# Side-chain swaps in a minibinder against a Roadblock/LC7 domain protein

A phenylalanine on one strand of the target, a Roadblock/LC7 domain-containing protein from Oceanospirillaceae, met both a loop and the second helix of a 65-residue minibinder. Beside it, that helix lay across a largely hydrophobic sheet.

Target sequence: MLIENTSDLIVRTEQRQLPSGVPVDLAGLQNGTVLAIGADALALYRSFEAVGDALGNGLIASVTLPCTLAAENGCFVLEHRAGYVGLAGGFVLLITLNDVQLFSSKEDALRNRNEIARLSLAH

Starting binder sequence: MKNYSKEMLKDAKKAAKEVMKLYKKNGGEGSLKDFDFSPYKKYSSIHFYFYMILAILKIDREERQ

All structures and binding changes were computed, not measured in the lab. Every swap was made in the binder, and each variant was compared with the working design, the best one up to that point.

## Helix 2 and the hydrophobic sheet

With Ile56Leu, the binder was predicted to bind much as before. Both isomers rested against target Phe76 and Leu78, suggesting that either shape suited this patch. The working design was unchanged.

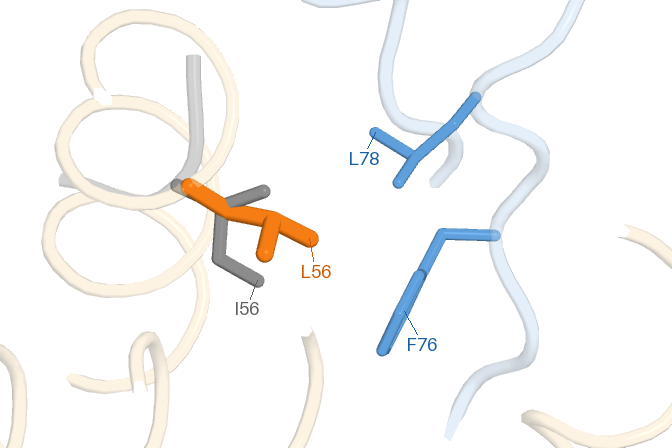
Ile56Leu beside target Phe76 and Leu78, with the old side chain gray, the new one orange and target residues blue. The close-ups each come from a single predicted structure, whose polar contacts are dashed; the discussion ignores those that don't recur across predictions.

Lys24Trp/Ile53Pro/Glu62Asn was predicted to be highly detrimental to binding. Ile53 had sat against target Phe76, Gly83 and Ile95, whereas Lys24 and Glu62 had made little or no contact. The variant could not be placed reliably. Proline may have disrupted helix 2, although its effect was not isolated.

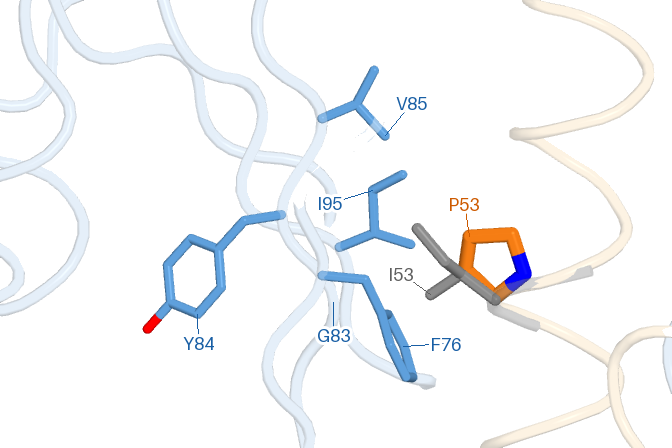
Ile53Pro, overlaid on the earlier pose, with target Phe76, Gly83 and Ile95.

Lys21Trp/Ile53Tyr/Glu63Tyr greatly underperformed the working design in predicted binding, and its placement was uncertain. Of the replaced residues, only Ile53 had steadily touched the target. Tyrosine was plausibly too bulky for the space over target Gly83, though the other swaps may have contributed.

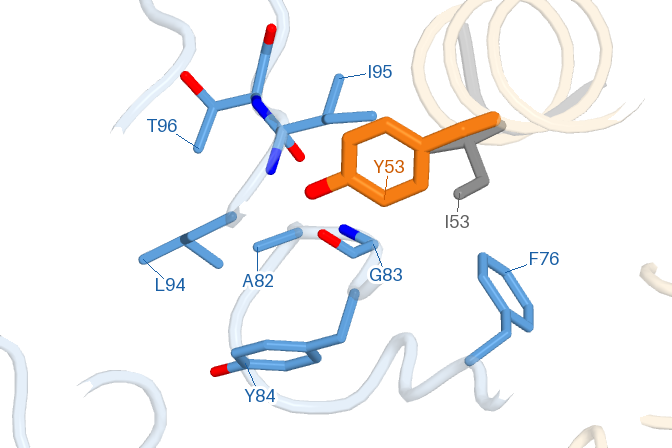
Ile53Tyr, overlaid on the earlier pose, with target Phe76, Gly83 and Ile95.

Leu9Met/Phe50Thr/Leu54Met reduced modelled engagement of the target and gave no dependable pose. Phe50 had nestled among target Leu35, Ile37, Ile95 and Val100, and both leucines had touched target Ile10. A small, polar threonine probably left the Phe50 pocket underfilled, while flexible methionines may have fitted less snugly.

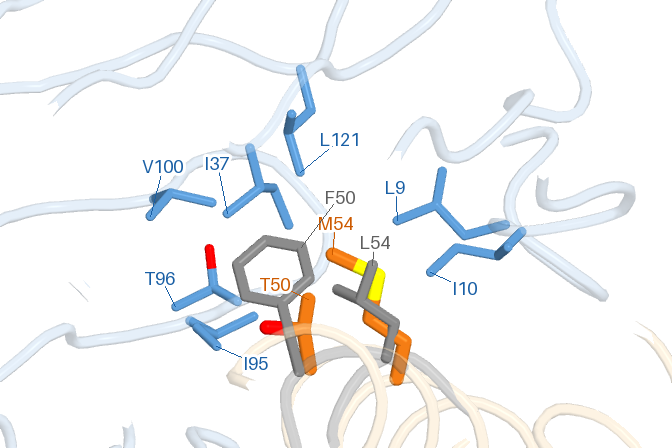
Leu54Met and Phe50Thr with target Leu9, Ile10, Ile37, Ile95 and Val100.

With Glu29Lys/Phe50Tyr/Arg64Tyr, the binder was expected to bind less avidly. Glu29 had grazed target Glu79, and Arg64 had lain against the like-charged target Arg81; the new contacts could not be established. Burying a hydroxyl in the nonpolar pocket around position 50 was one possible cost.

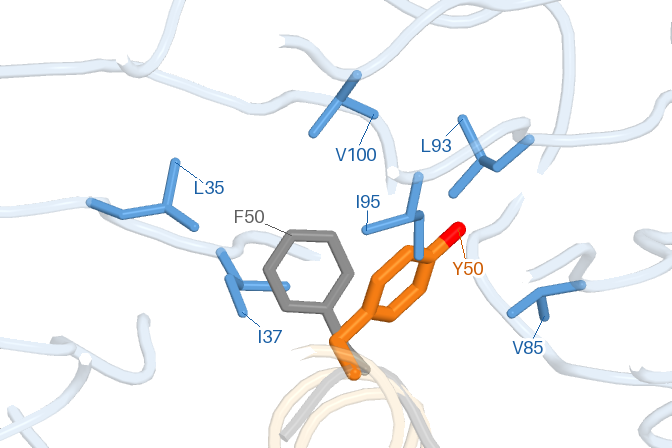
Phe50Tyr, overlaid on the earlier pose, with target Leu35, Ile37, Ile95 and Val100.

Tyr51Phe/Ile53Leu/Glu62Arg was computed to be very harmful to binding, and no trustworthy pose emerged. Tyr51 had contacted target Ile10, Thr13 and Ala27. This was the third Ile53 replacement to accompany a large loss, suggesting that isoleucine's shape mattered, but each came with other swaps. The starting sequence remained the working design.

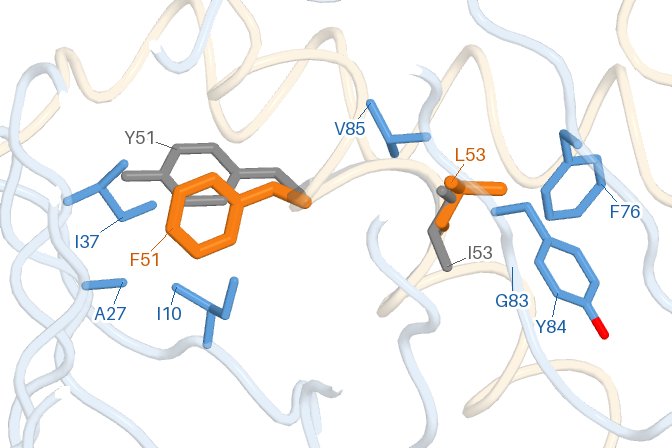
Ile53Leu and Tyr51Phe, overlaid on the earlier pose, with target Ile10, Ala27, Phe76 and Gly83.

## The amino-terminal ends of the helices

Ser5Thr performed like the working design in predicted binding and was not kept. Serine had only brushed target Thr13, Gln15 and Asp25, while threonine, with its extra methyl, settled against Thr13. Contacts elsewhere with target Phe76 and Ser7 were lost, perhaps offsetting this.

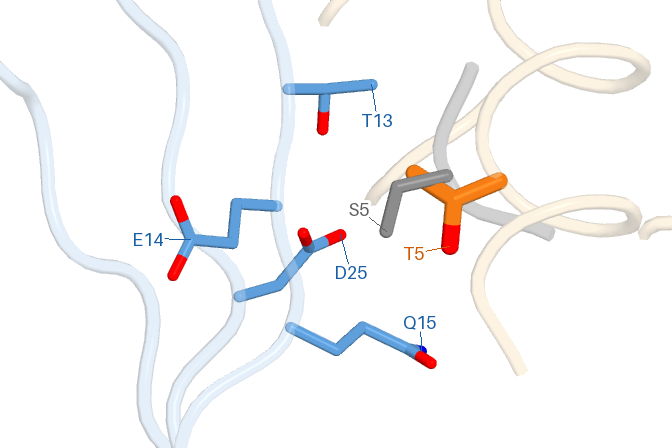
Ser5Thr with target Thr13, Glu14, Gln15 and Asp25.

Tyr4Lys left modelled engagement about the same and was also set aside. Tyrosine had skimmed target Gln15 and lysine found no steady partner, so little seemed to depend on this side chain in that design.

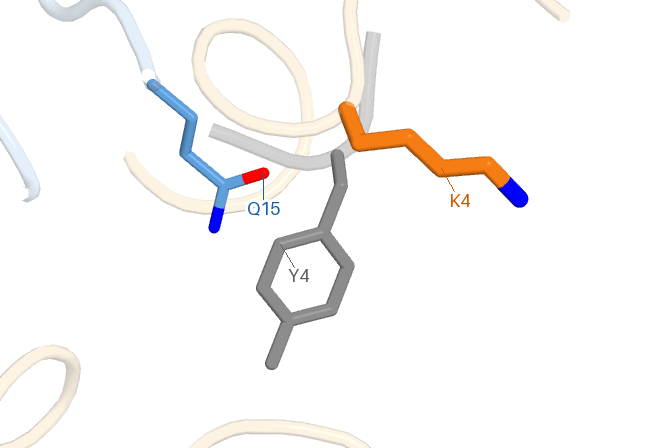
Tyr4Lys with target Gln15.

With Ser45Lys, the binder was predicted to bind far more avidly, and this became the working design. Serine, at the start of helix 2, had scarcely reached target Ala71, whereas the longer lysine lay against it. Meanwhile, binder Tyr49 lost contact with that alanine, and binder Ile53 with target Phe76. These shifts did not explain so large a gain. Attraction to nearby target Glu72 may have helped, although no salt bridge was seen.

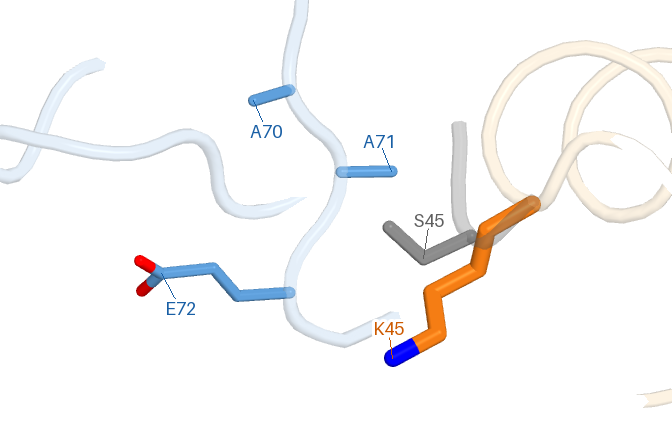
Ser45Lys with target Ala70, Ala71 and Glu72.

## The flanks of helix 2

His47Leu/Tyr49Ile/Asp60Glu was predicted to be severely detrimental to binding. His47 had touched target Thr13 and Asp25 and hydrogen-bonded to the backbone of target Leu26; leucine kept only the Asp25 contact. Tyr49 had covered target Asn73, Gly74 and Val85, but isoleucine merely grazed target Ala71. These losses apparently outweighed a new salt bridge from Glu60 to target Arg81.

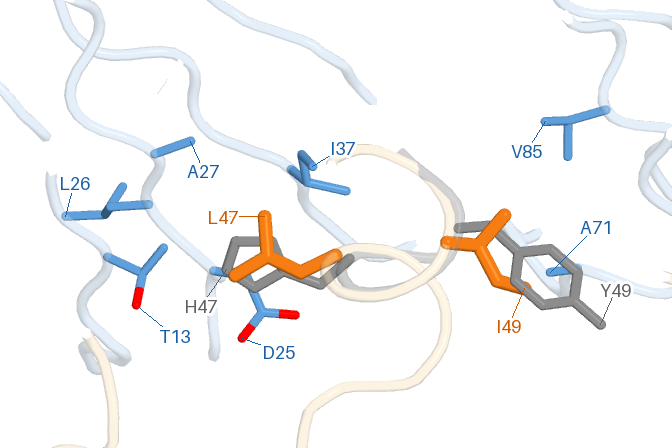
His47Leu and Tyr49Ile with target Thr13, Asp25, Leu26, Ala71 and Val85.

Met20Leu/Gly28Lys/Tyr51Leu outperformed the working design in computed binding and replaced it. Leu51 reached target Ile10 and Thr13, where tyrosine had by then touched only Ile10. Leu20 in helix 1 preserved the contact with target Leu78, and Lys28 in the loop had no steady partner. Binder Phe50 and Tyr49 gained contacts with target Leu93 and Ala71, respectively, and binder Tyr4 hydrogen-bonded to target Gln15. The smaller Leu51 may have let the helix seat better, but no single swap could be credited.

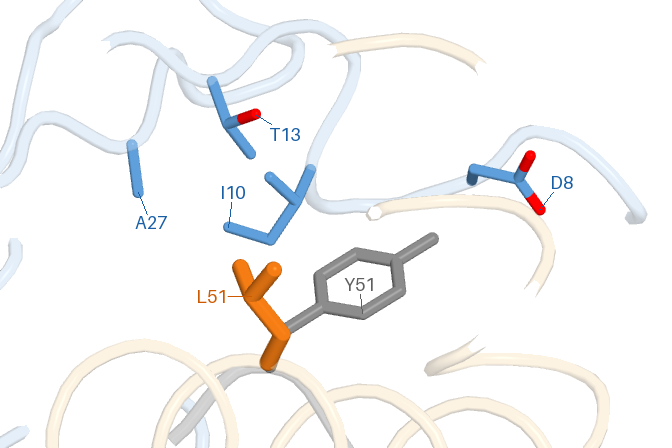
Tyr51Leu with target Asp8, Ile10, Thr13 and Ala27.

Tyr4Gln/Ile56Phe/Lys58Leu lowered predicted engagement. Position 4 lost its hydrogen bond to target Gln15, and Phe56 met target Val77 instead of Phe76. Leu58 touched target Asp8 and Leu9, but its side chain could not reproduce lysine's hydrogen bond to the backbone of target Ser7. Any of these changes could have been responsible.

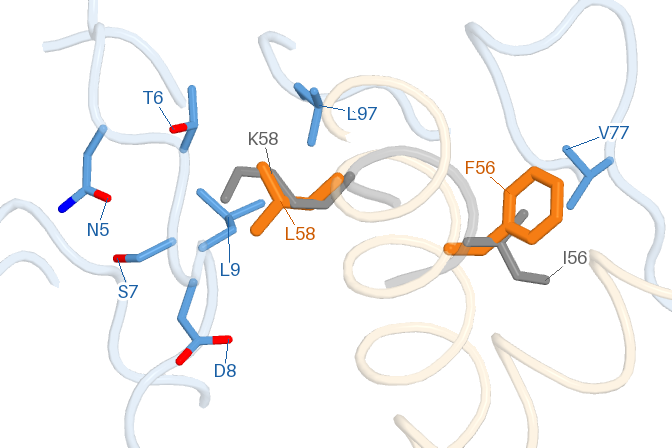
Lys58Leu and Ile56Phe with target Ser7, Asp8, Leu9 and Val77.

## The loop and the rim of the interface

With Ser44Leu, the binder was expected to hold the target less tightly. This loop serine had hydrogen-bonded to target Asp25, whereas leucine made no lasting contact. A small hydroxyl presumably suited the carboxylate better than a hydrocarbon did. Binder Tyr4 also lost its hydrogen bond to target Gln15.

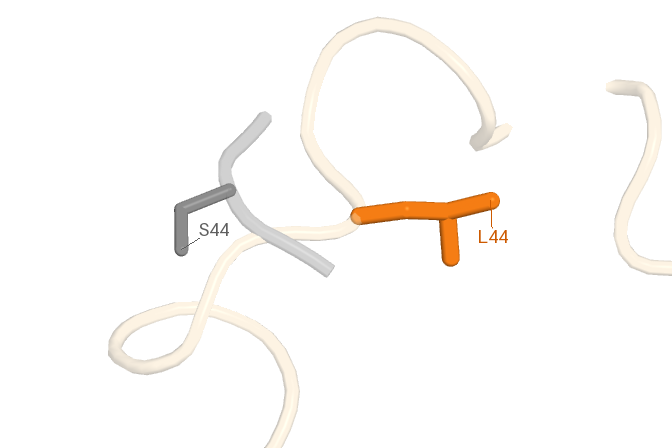
Ser44Leu, with the old binder overlaid on the new pose and no target residue close enough to draw.

Arg64Asp was computed to impair binding, even though it replaced a like-charge pairing with a salt bridge to target Arg81. Arginine's long side chain had lain against that residue, which may have been worth more than an exposed ion pair. Helix 1 also lost contacts with target Arg12 and Thr13.

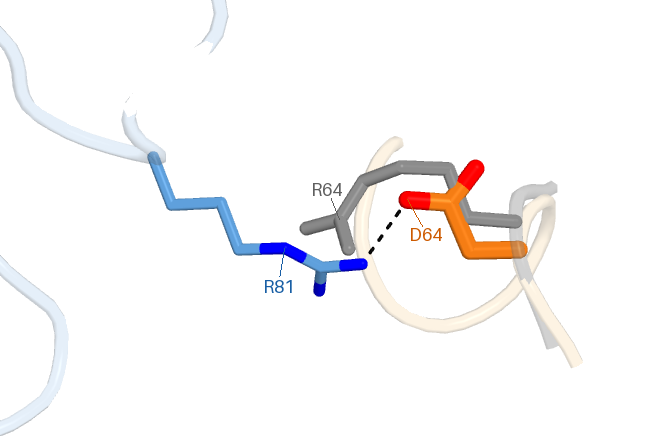
Arg64Asp with target Arg81.

Gly30Ser/Ile56Leu/Asp60Leu underperformed the working design in modelled binding. Gly30 had formed a backbone-to-backbone hydrogen bond with target Phe76, which serine hardly reached. Leu56 and Leu60 kept the contacts with target Phe76 and Leu78, respectively. Since Ile56Leu alone had been neutral earlier, losing a loop conformation favored by glycine was a plausible cause, though Asp60Leu could not be excluded.

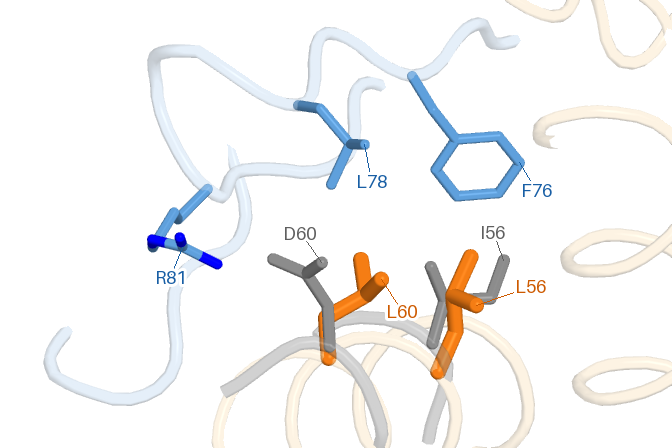
Ile56Leu and Asp60Leu with target Phe76, Leu78 and Arg81.

Lys45Met weakened predicted engagement. Methionine only brushed target Ala71, on which lysine had rested, and binder Tyr49 lost contact with target Asn73. Because methionine is long but uncharged, this result, like the comparison with serine, was consistent with a benefit from positive charge near target Glu72.

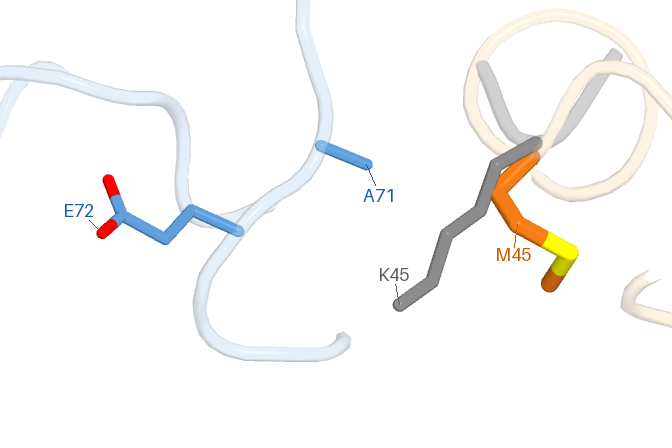
Lys45Met with target Ala71 and Glu72.

## The whole interface

The best design carried Met20Leu/Gly28Lys/Ser45Lys/Tyr51Leu. Its interface was confidently modelled, and its predicted binding was far better than that of the start.

Final binder sequence: MKNYSKEMLKDAKKAAKEVLKLYKKNGKEGSLKDFDFSPYKKYSKIHFYFLMILAILKIDREERQ

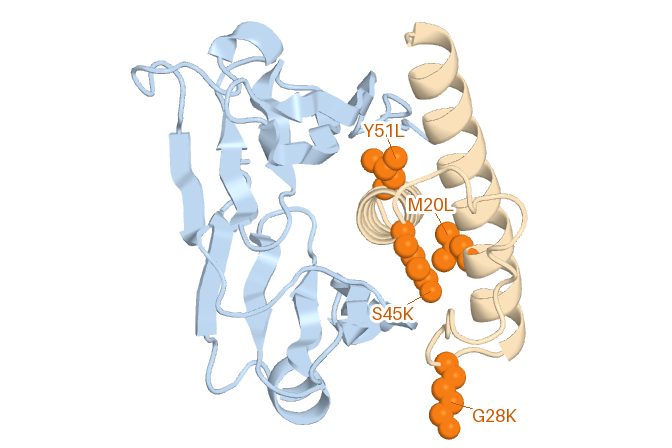
The final complex, with the target pale blue, the binder pale orange and side chains that differ from the start as orange spheres.

The predictions favored a helix that presented a close-fitting hydrophobic face to the target's sheet. On the binder, this meant Phe50 in the aliphatic pocket, Ile53 over target Gly83, a broad Tyr49 ring, leucines at 51, 54 and 57, and an aliphatic residue at 56 beside target Phe76. Most of these preferences were inferred from contacts or combined swaps. Single swaps gave clearer support at the rim, for Lys45 against target Ala71, Ser44 bonded to target Asp25, and Arg64 alongside target Arg81. Binder Gly30, His47 and Lys58 added hydrogen bonds to the target's backbone.

The predictions disfavored variants that replaced binder Ile53, put a hydroxyl-bearing residue at 50, or traded hydrogen-bonding side chains for leucine. Neither variant that gained a salt bridge to target Arg81 was favored, so charge pairing there appeared to be a poor exchange for existing packing and hydrogen bonds.